Design review of a minibinder against a Burkholderiaceae multi-ubiquitin domain-containing protein

The target is a multi-ubiquitin domain-containing protein from Burkholderiaceae.

Target sequence: METQQNFDGADERSISGHEHFEIVVNGREAEVNDRHVTFEQLVTIAYPGEPPMPNIKYSITYRGVVSKPHSGELAAGGSVEVKHGSIFNVGRTVQS

Starting binder sequence: SFLSQEELQEMFRLVDAAARTGDRARAIRELERLRREKLDELARRFGGRDSPEYKRAAEMFNDIVDNIREEIEEAQ

Folding the sequences together gives this model.
């Protein structure tokens, strides 16, 4: 086994009954274990180990998701349904 | 990571171009050229198309490109 992230079987990523998706966050590969991915999860994936701060606003855009619209902006408290290869851009700005 | 921000932005520009011009066929041709070139690069990087590292990276990259192609095909 090359890494501990691989699953056995044909189409190892989407075996029946398993929710395992390979997505892209800020140009980096990420793995999620639920088809529904939240704004807050994506912030954590994009900026791991960084505590939230009240003067930072996060913005998320997405492409190639299952939920409609298939591309757009994700608001705080929201979620989208992903598929393999869904793409997310998570930015942050300091608010005055 | 095998994928750069510049490579992603190039693919996004193809979606935008298809939407602006209506020329989906041109955008798809350019996207498929980028796919081929990147898969060749990944094959060189990971020691051939039979390596597990190549197969994993190529599968992920192809998923990404397929999503972009779908956007181009749906562009209005």

All structures and effects on binding described here are computed estimates, and none has been tested by experiment.

The first variant, Asn67Gln in the binder's third helix, is far less likely to bind than the starting design, by the model. Asn67 rests against target Gly64 and hydrogen bonds to the backbone of target His84 and Gly85. With glutamine, the model cannot place the binder reliably. The amide is still there but reaches one methylene farther, which probably spoils its alignment with backbone groups that have little freedom to adjust. The starting design remains the parent, the design on which the next substitution is made.

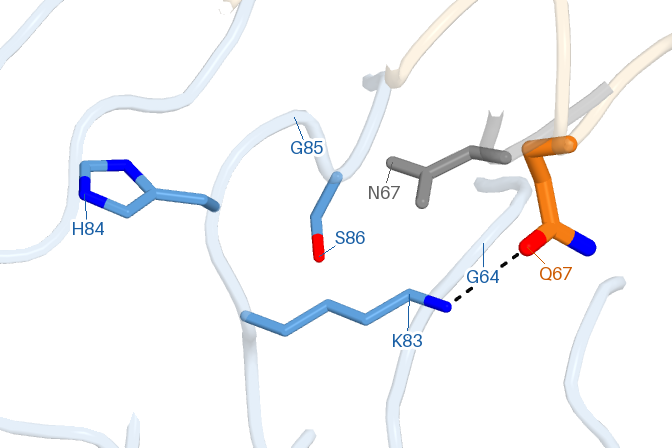
Asn67Gln near target Gly64, Lys83, His84, Gly85 and Ser86, with the old side chain in gray, the new one in orange and target residues in blue. These views use one predicted model apiece and draw its polar contacts as dashes; the discussion ignores those that don't recur across predictions.

Leu8Val, in the first helix, underperforms the parent in silico. Leucine only grazes target Val24, Gly27 and Ile87, while valine settles against Ile87. Elsewhere, binder Gln5 meets target Asn26, binder Asp16 pairs with target Arg63, and binder Ile64 reaches target Gly85. These gains do not explain the decline, which may instead reflect valine's poorer fit to a helix. Leucine stays.

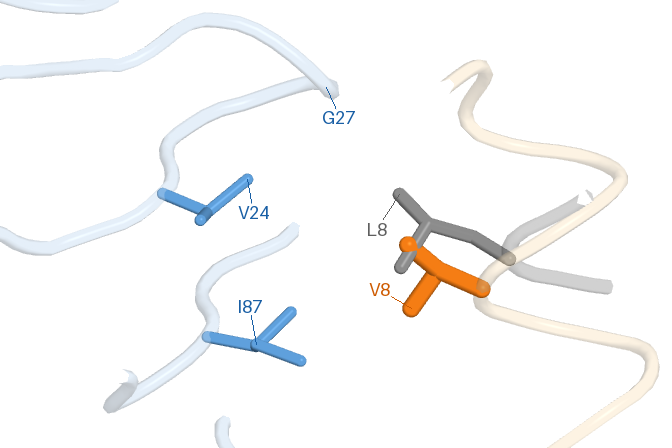
Leu8Val with target Val24, Gly27 and Ile87.

With Gln5Ile, also in the first helix, the binder performs about as well as the parent in silico. Both side chains just brush target Asn26 and Gly27, so the glutamine amide seems to contribute little, and a hydrophobic replacement finds nothing more to cover. The substitution is not adopted.

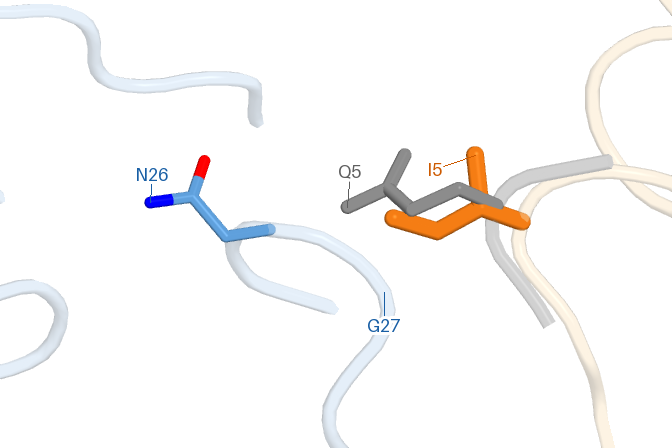
Gln5Ile beside target Asn26 and Gly27.

Glu70Trp, in the third helix, leaves the binder much less likely to bind, by the model. The parent's glutamate forms a salt bridge with target Lys83, whereas the variant has no dependable bound arrangement. Tryptophan removes the negative charge and adds a large, rigid ring, and either change could be responsible. Glutamate is retained.

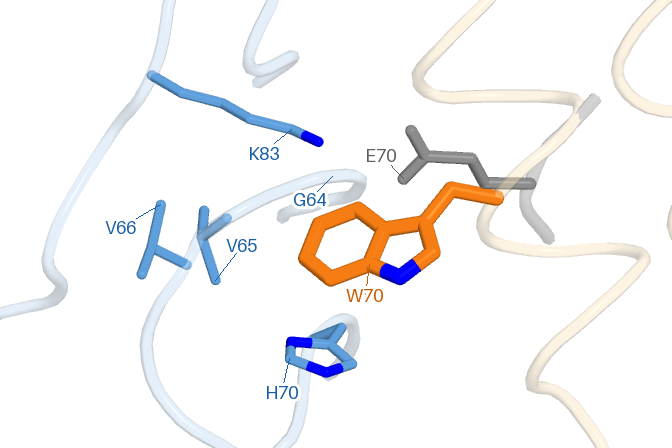
Glu70Trp with target Gly64, Val65, Val66, His70 and Lys83.

The first-helix substitution Phe12Leu is roughly level with the parent in silico. Phenylalanine lies against target Arg63 and Ile87, and leucine keeps only Arg63. Binder Ile68 now meets Ile87, while binder Ser1 and the backbone of Phe2 hydrogen bond to target Glu29. These adjustments may offset the smaller side chain, suggesting that the aromatic ring is dispensable. With no clear gain, the parent is unchanged.

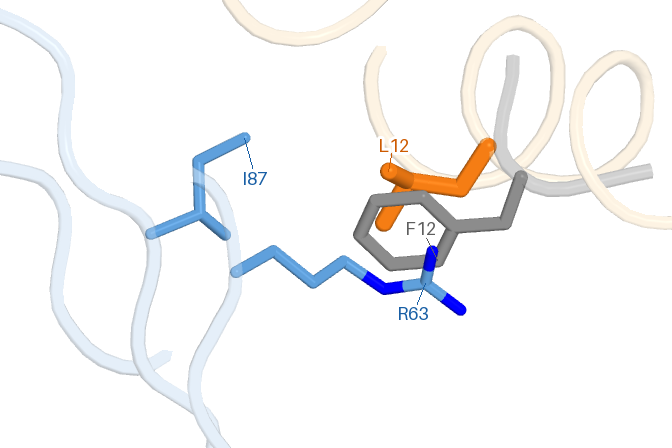
Phe12Leu against target Arg63 and Ile87.

Ile64Phe, in the third helix, underperforms by a wide margin in silico. Isoleucine fits against Val24 and Ile87, hydrophobic residues on the target's strands, but with phenylalanine the model finds no convincing complex. Both side chains are nonpolar, so shape is the likely problem: the longer, flat ring may not fit the space that isoleucine fills. The variant is set aside.

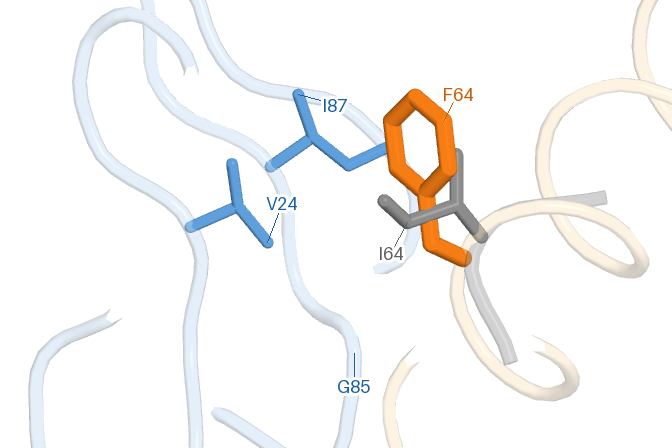
Ile64Phe with target Val24, Gly85 and Ile87.

Met60Phe, one turn earlier in the same helix, outperforms the parent in silico. Methionine lies across target Glu22, Ile23 and Glu29, and phenylalanine keeps those contacts while extending to Val24. The broad ring plausibly covers this strand surface more completely, including the nonpolar stems of the glutamates, and it has less flexibility to lose on binding. This variant becomes the parent.

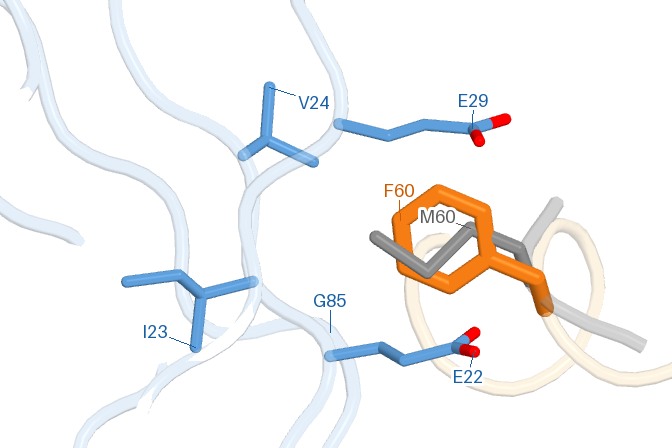
Met60Phe over target Glu22, Ile23, Val24, Glu29 and Gly85.

Phe60Ala makes the new parent far less likely to bind, by the model. The contacts with target Glu22, Ile23 and Val24 disappear, leaving only a faint touch on Glu29. Together with the methionine result, this suggests that the position rewards nonpolar coverage, which a methyl group is too small to supply. Phenylalanine stays.

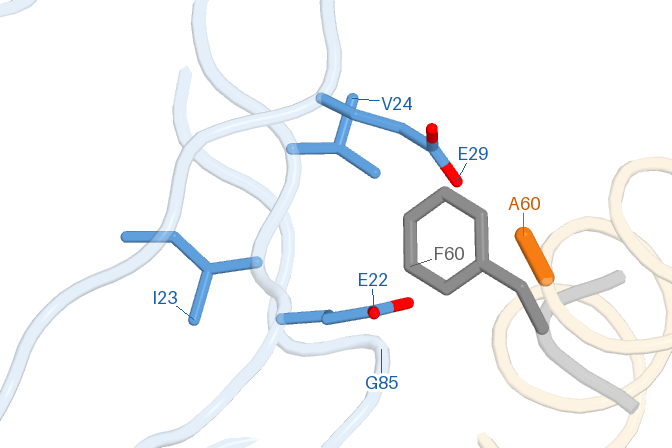
Phe60Ala over target Glu22, Ile23, Val24, Glu29 and Gly85.

Asn67Glu falls far short of the parent in silico. In this parent, Asn67 hydrogen bonds to target Lys83 as well as to the backbone of His84 and Gly85. Glutamate keeps the contact with target Gly64, reaches Ile87 and forms a salt bridge with Lys83, but the backbone bonds are lost. Binder Glu70 also loses its own bridge to Lys83, Asp63 leaves target His84, and Phe60 leaves target Ile23.

New contacts from binder Leu3 to target Gly27, and from binder Gln5 to target Asn26 and Asn89, do not make up the difference. Glutamate is as long as glutamine and cannot donate a hydrogen bond when charged, so it probably suits this backbone site poorly. Asparagine is kept.

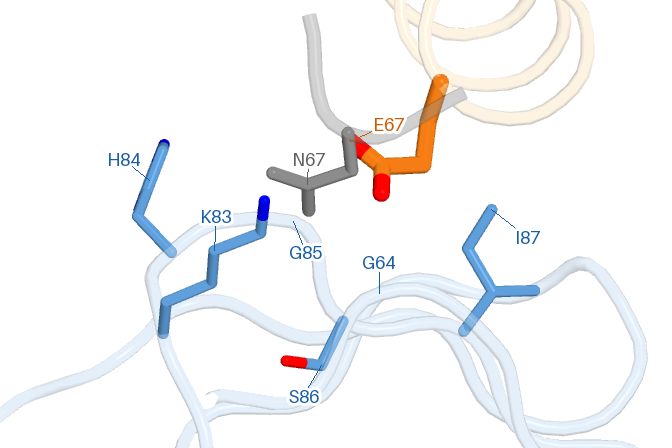
Asn67Glu with target Gly64, Lys83, His84, Gly85, Ser86 and Ile87.

By the model, Asp63Gln in the third helix is much less likely to bind than the parent. Both side chains rest against target His84, so the contacts do not account for the drop. Aspartate's charge or compact shape may matter. It pairs with target Arg13 in the starting design, but that bridge is not seen in the current parent and is an uncertain explanation. The substitution is dropped.

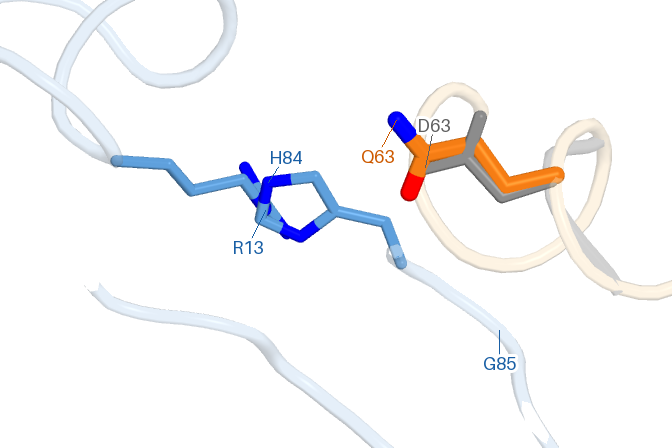
Asp63Gln with target Arg13, His84 and Gly85, with the old binder superimposed on the new pose.

Gln5Glu underperforms the parent in silico. Glutamate skims target Asn26 and Gly27 much as glutamine does, with a further light touch on Asn89, and binder Leu8 settles against target Ile87. No lost contact explains the result. Since isoleucine is tolerated here in the starting design, the added negative charge is a more plausible cause than removal of the amide. Gln5 remains.

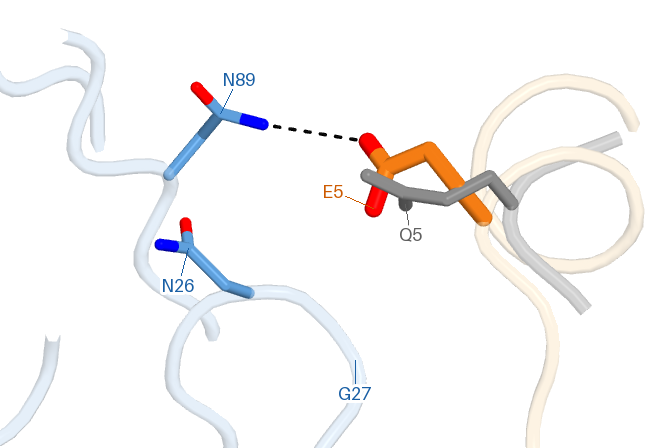
Gln5Glu beside target Asn26, Gly27 and Asn89.

Glu71Gly, late in the third helix, heavily underperforms in silico. The salt bridge to target Arg63 disappears, and glycine makes no lasting contact with the target. Binder Glu70 and Glu74 come to lie against target His70, without rescuing the design. The lost charge pair is a likely cause, and glycine may also loosen the helix. The parent keeps its glutamate.

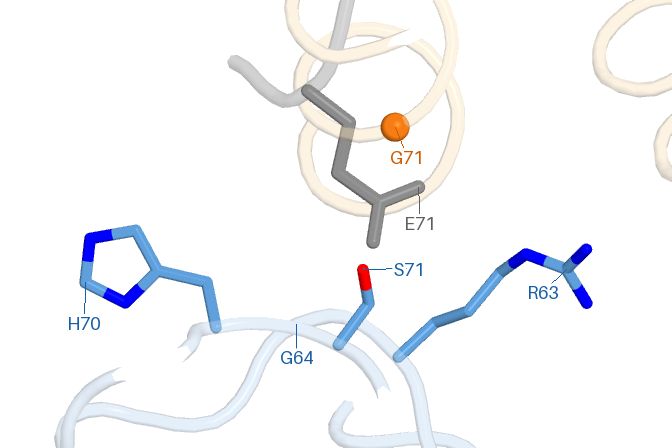
Glu71Gly with target Arg63, Gly64, His70 and Ser71.

The Ile64Ala variant is far less likely to bind, by the model. In this parent, isoleucine touches target Val24, Gly85 and Ile87, and alanine retains only Ile87. Polar contacts appear elsewhere: the backbones of binder Leu3 and target Gly27 hydrogen bond, binder Arg56 pairs with target Glu22, and binder Glu71 bonds to the backbone of target Gly64. They apparently cannot replace a well-filled hydrophobic patch. Alanine seems too small where phenylalanine seems too bulky, and isoleucine stays.

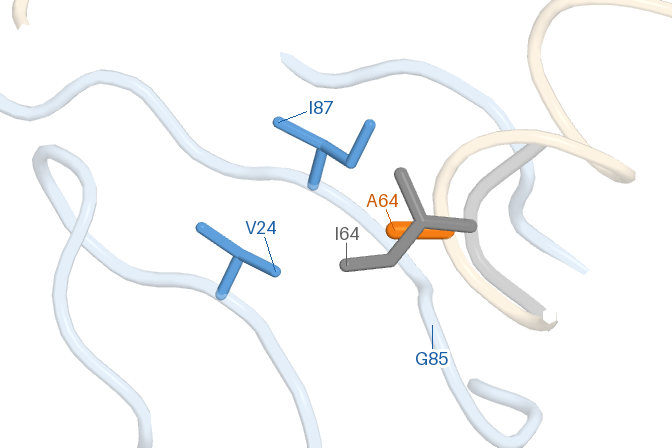
Ile64Ala with target Val24, Gly85 and Ile87.

Ile64Phe, now made on the parent containing Phe60, again underperforms severely in silico. Isoleucine's fit against target Val24, Gly85 and Ile87 gives way to a complex the model cannot settle on. The same outcome with either methionine or phenylalanine at binder position 60 points to a local limit on size or shape. The parent is unchanged.

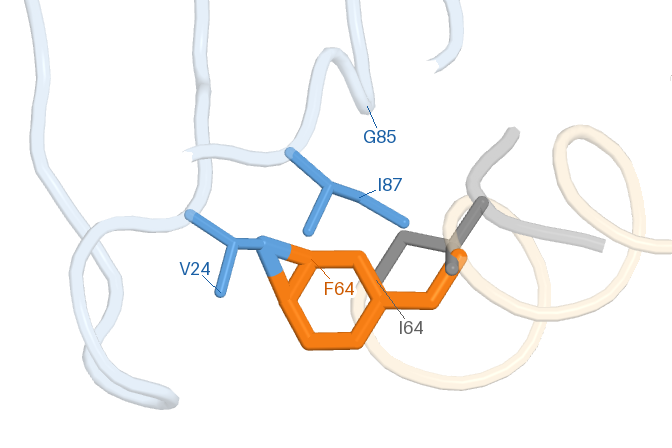
Ile64Phe in the Phe60 binder, with target Val24, Gly85 and Ile87.

Glu71Asp is less likely to bind than the parent, by the model, though the penalty is milder than with glycine. Aspartate preserves the salt bridge to target Arg63, so the contacts alone do not distinguish it from glutamate. Its shorter reach may give a less comfortable pairing, and it is generally less favorable in a helix. Charge appears to supply only part of what this position needs, and glutamate is retained.

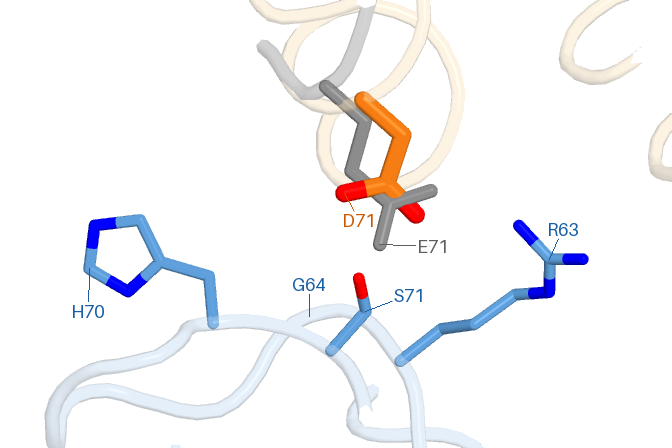
Glu71Asp with target Arg63, Gly64, His70 and Ser71.

In silico, Asn67Asp greatly underperforms the parent. Asparagine's contact with target Gly64 and its hydrogen bonds to Lys83 and the His84 and Gly85 backbone give way to an uncertain placement of the whole binder. Aspartate has nearly the same shape but lacks the amide's hydrogen bond donor and adds a charge. Alongside the glutamine and glutamate results, this suggests that the site needs both the short reach and the neutral amide. Asn67 stays.

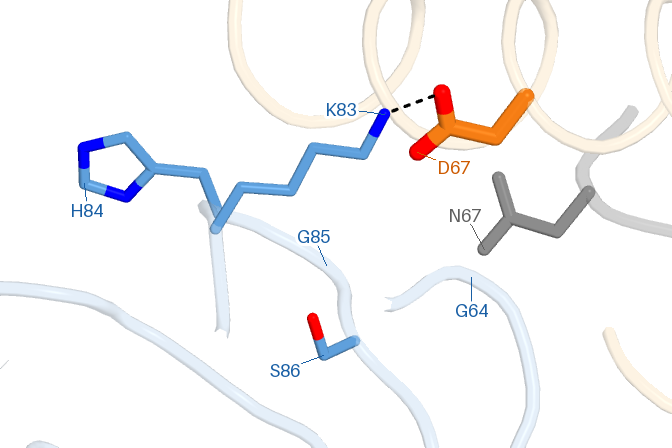
Asn67Asp with target Gly64, Lys83, His84, Gly85 and Ser86.

Glu7Asp, in the first helix, is more likely to bind than the parent, by the model. Neither side chain makes a persistent contact with the target, so the interface offers no direct explanation. The substitution keeps the charge and shortens the side chain, and an indirect effect near the start of the helix is possible but unproven. This variant becomes the parent.

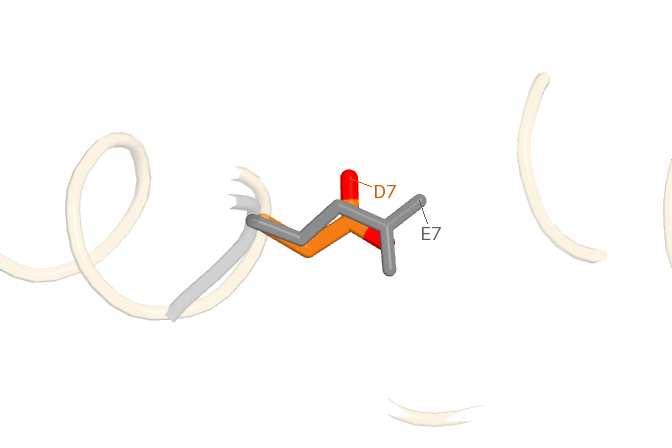
Glu7Asp, with no target residue near enough to be drawn.

Asp63Gly underperforms that parent by a large margin in silico. Aspartate sits against target His84, whereas glycine only grazes His84 and Gly85. Lost contact and a more flexible helix could both contribute. However, glutamine keeps the His84 contact and also fares badly, so the common factor may be the loss of aspartate's short, charged side chain. The substitution is not adopted.

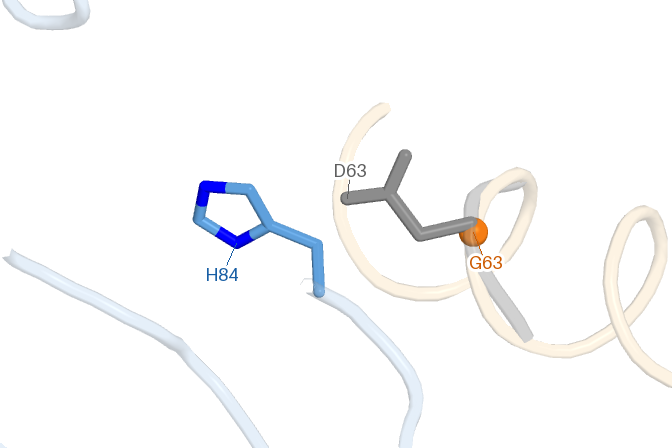
Asp63Gly beside target His84, with the old binder superimposed on the new pose.

The best design overall combines Met60Phe and Glu7Asp. By the model, it is far more likely to bind than the starting design, and its interface is predicted with confidence.

Final binder sequence: SFLSQEDLQEMFRLVDAAARTGDRARAIRELERLRREKLDELARRFGGRDSPEYKRAAEFFNDIVDNIREEIEEAQ

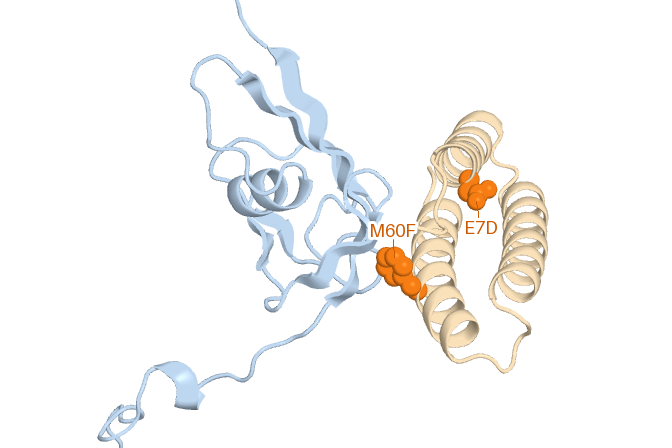
The final complex, with the target in pale blue, the binder in pale orange and the side chains that differ from the start as orange spheres.

Against this target, the predictions favor a binder whose third helix presents closely fitted nonpolar side chains next to a precise set of polar ones. Binder position 60 needs a large hydrophobic group over target Glu22, Ile23, Val24 and Glu29, with phenylalanine the best of those tried. Position 64 favors the intermediate, branched shape of isoleucine against target Val24. Around these, binder Leu3 touches target Val24 and Gly27, and Phe12 covers target Arg63 and Ile87, although leucine serves about equally well at position 12.

On the polar side, the predictions favor asparagine at binder position 67 for hydrogen bonds to the backbone of target His84 and Gly85, and aspartate at 63 beside His84. Glutamates at 70 and 71 supply salt bridges to target Lys83 and Arg63, respectively. Away from the main contacts, the model prefers aspartate at binder position 7 for unclear reasons, leucine over valine at 8, and an uncharged residue over glutamate at 5.

The changes to avoid, by these predictions, are shrinking position 60 or 64 to alanine, putting a large ring at 64 or 70, placing glycine at 63 or 71, and altering the length or charge of the side chains at 63, 67 and 71. Even chemically conservative substitutions are penalized at those polar positions, and new contacts elsewhere do not reliably compensate for disturbing the third helix's fit.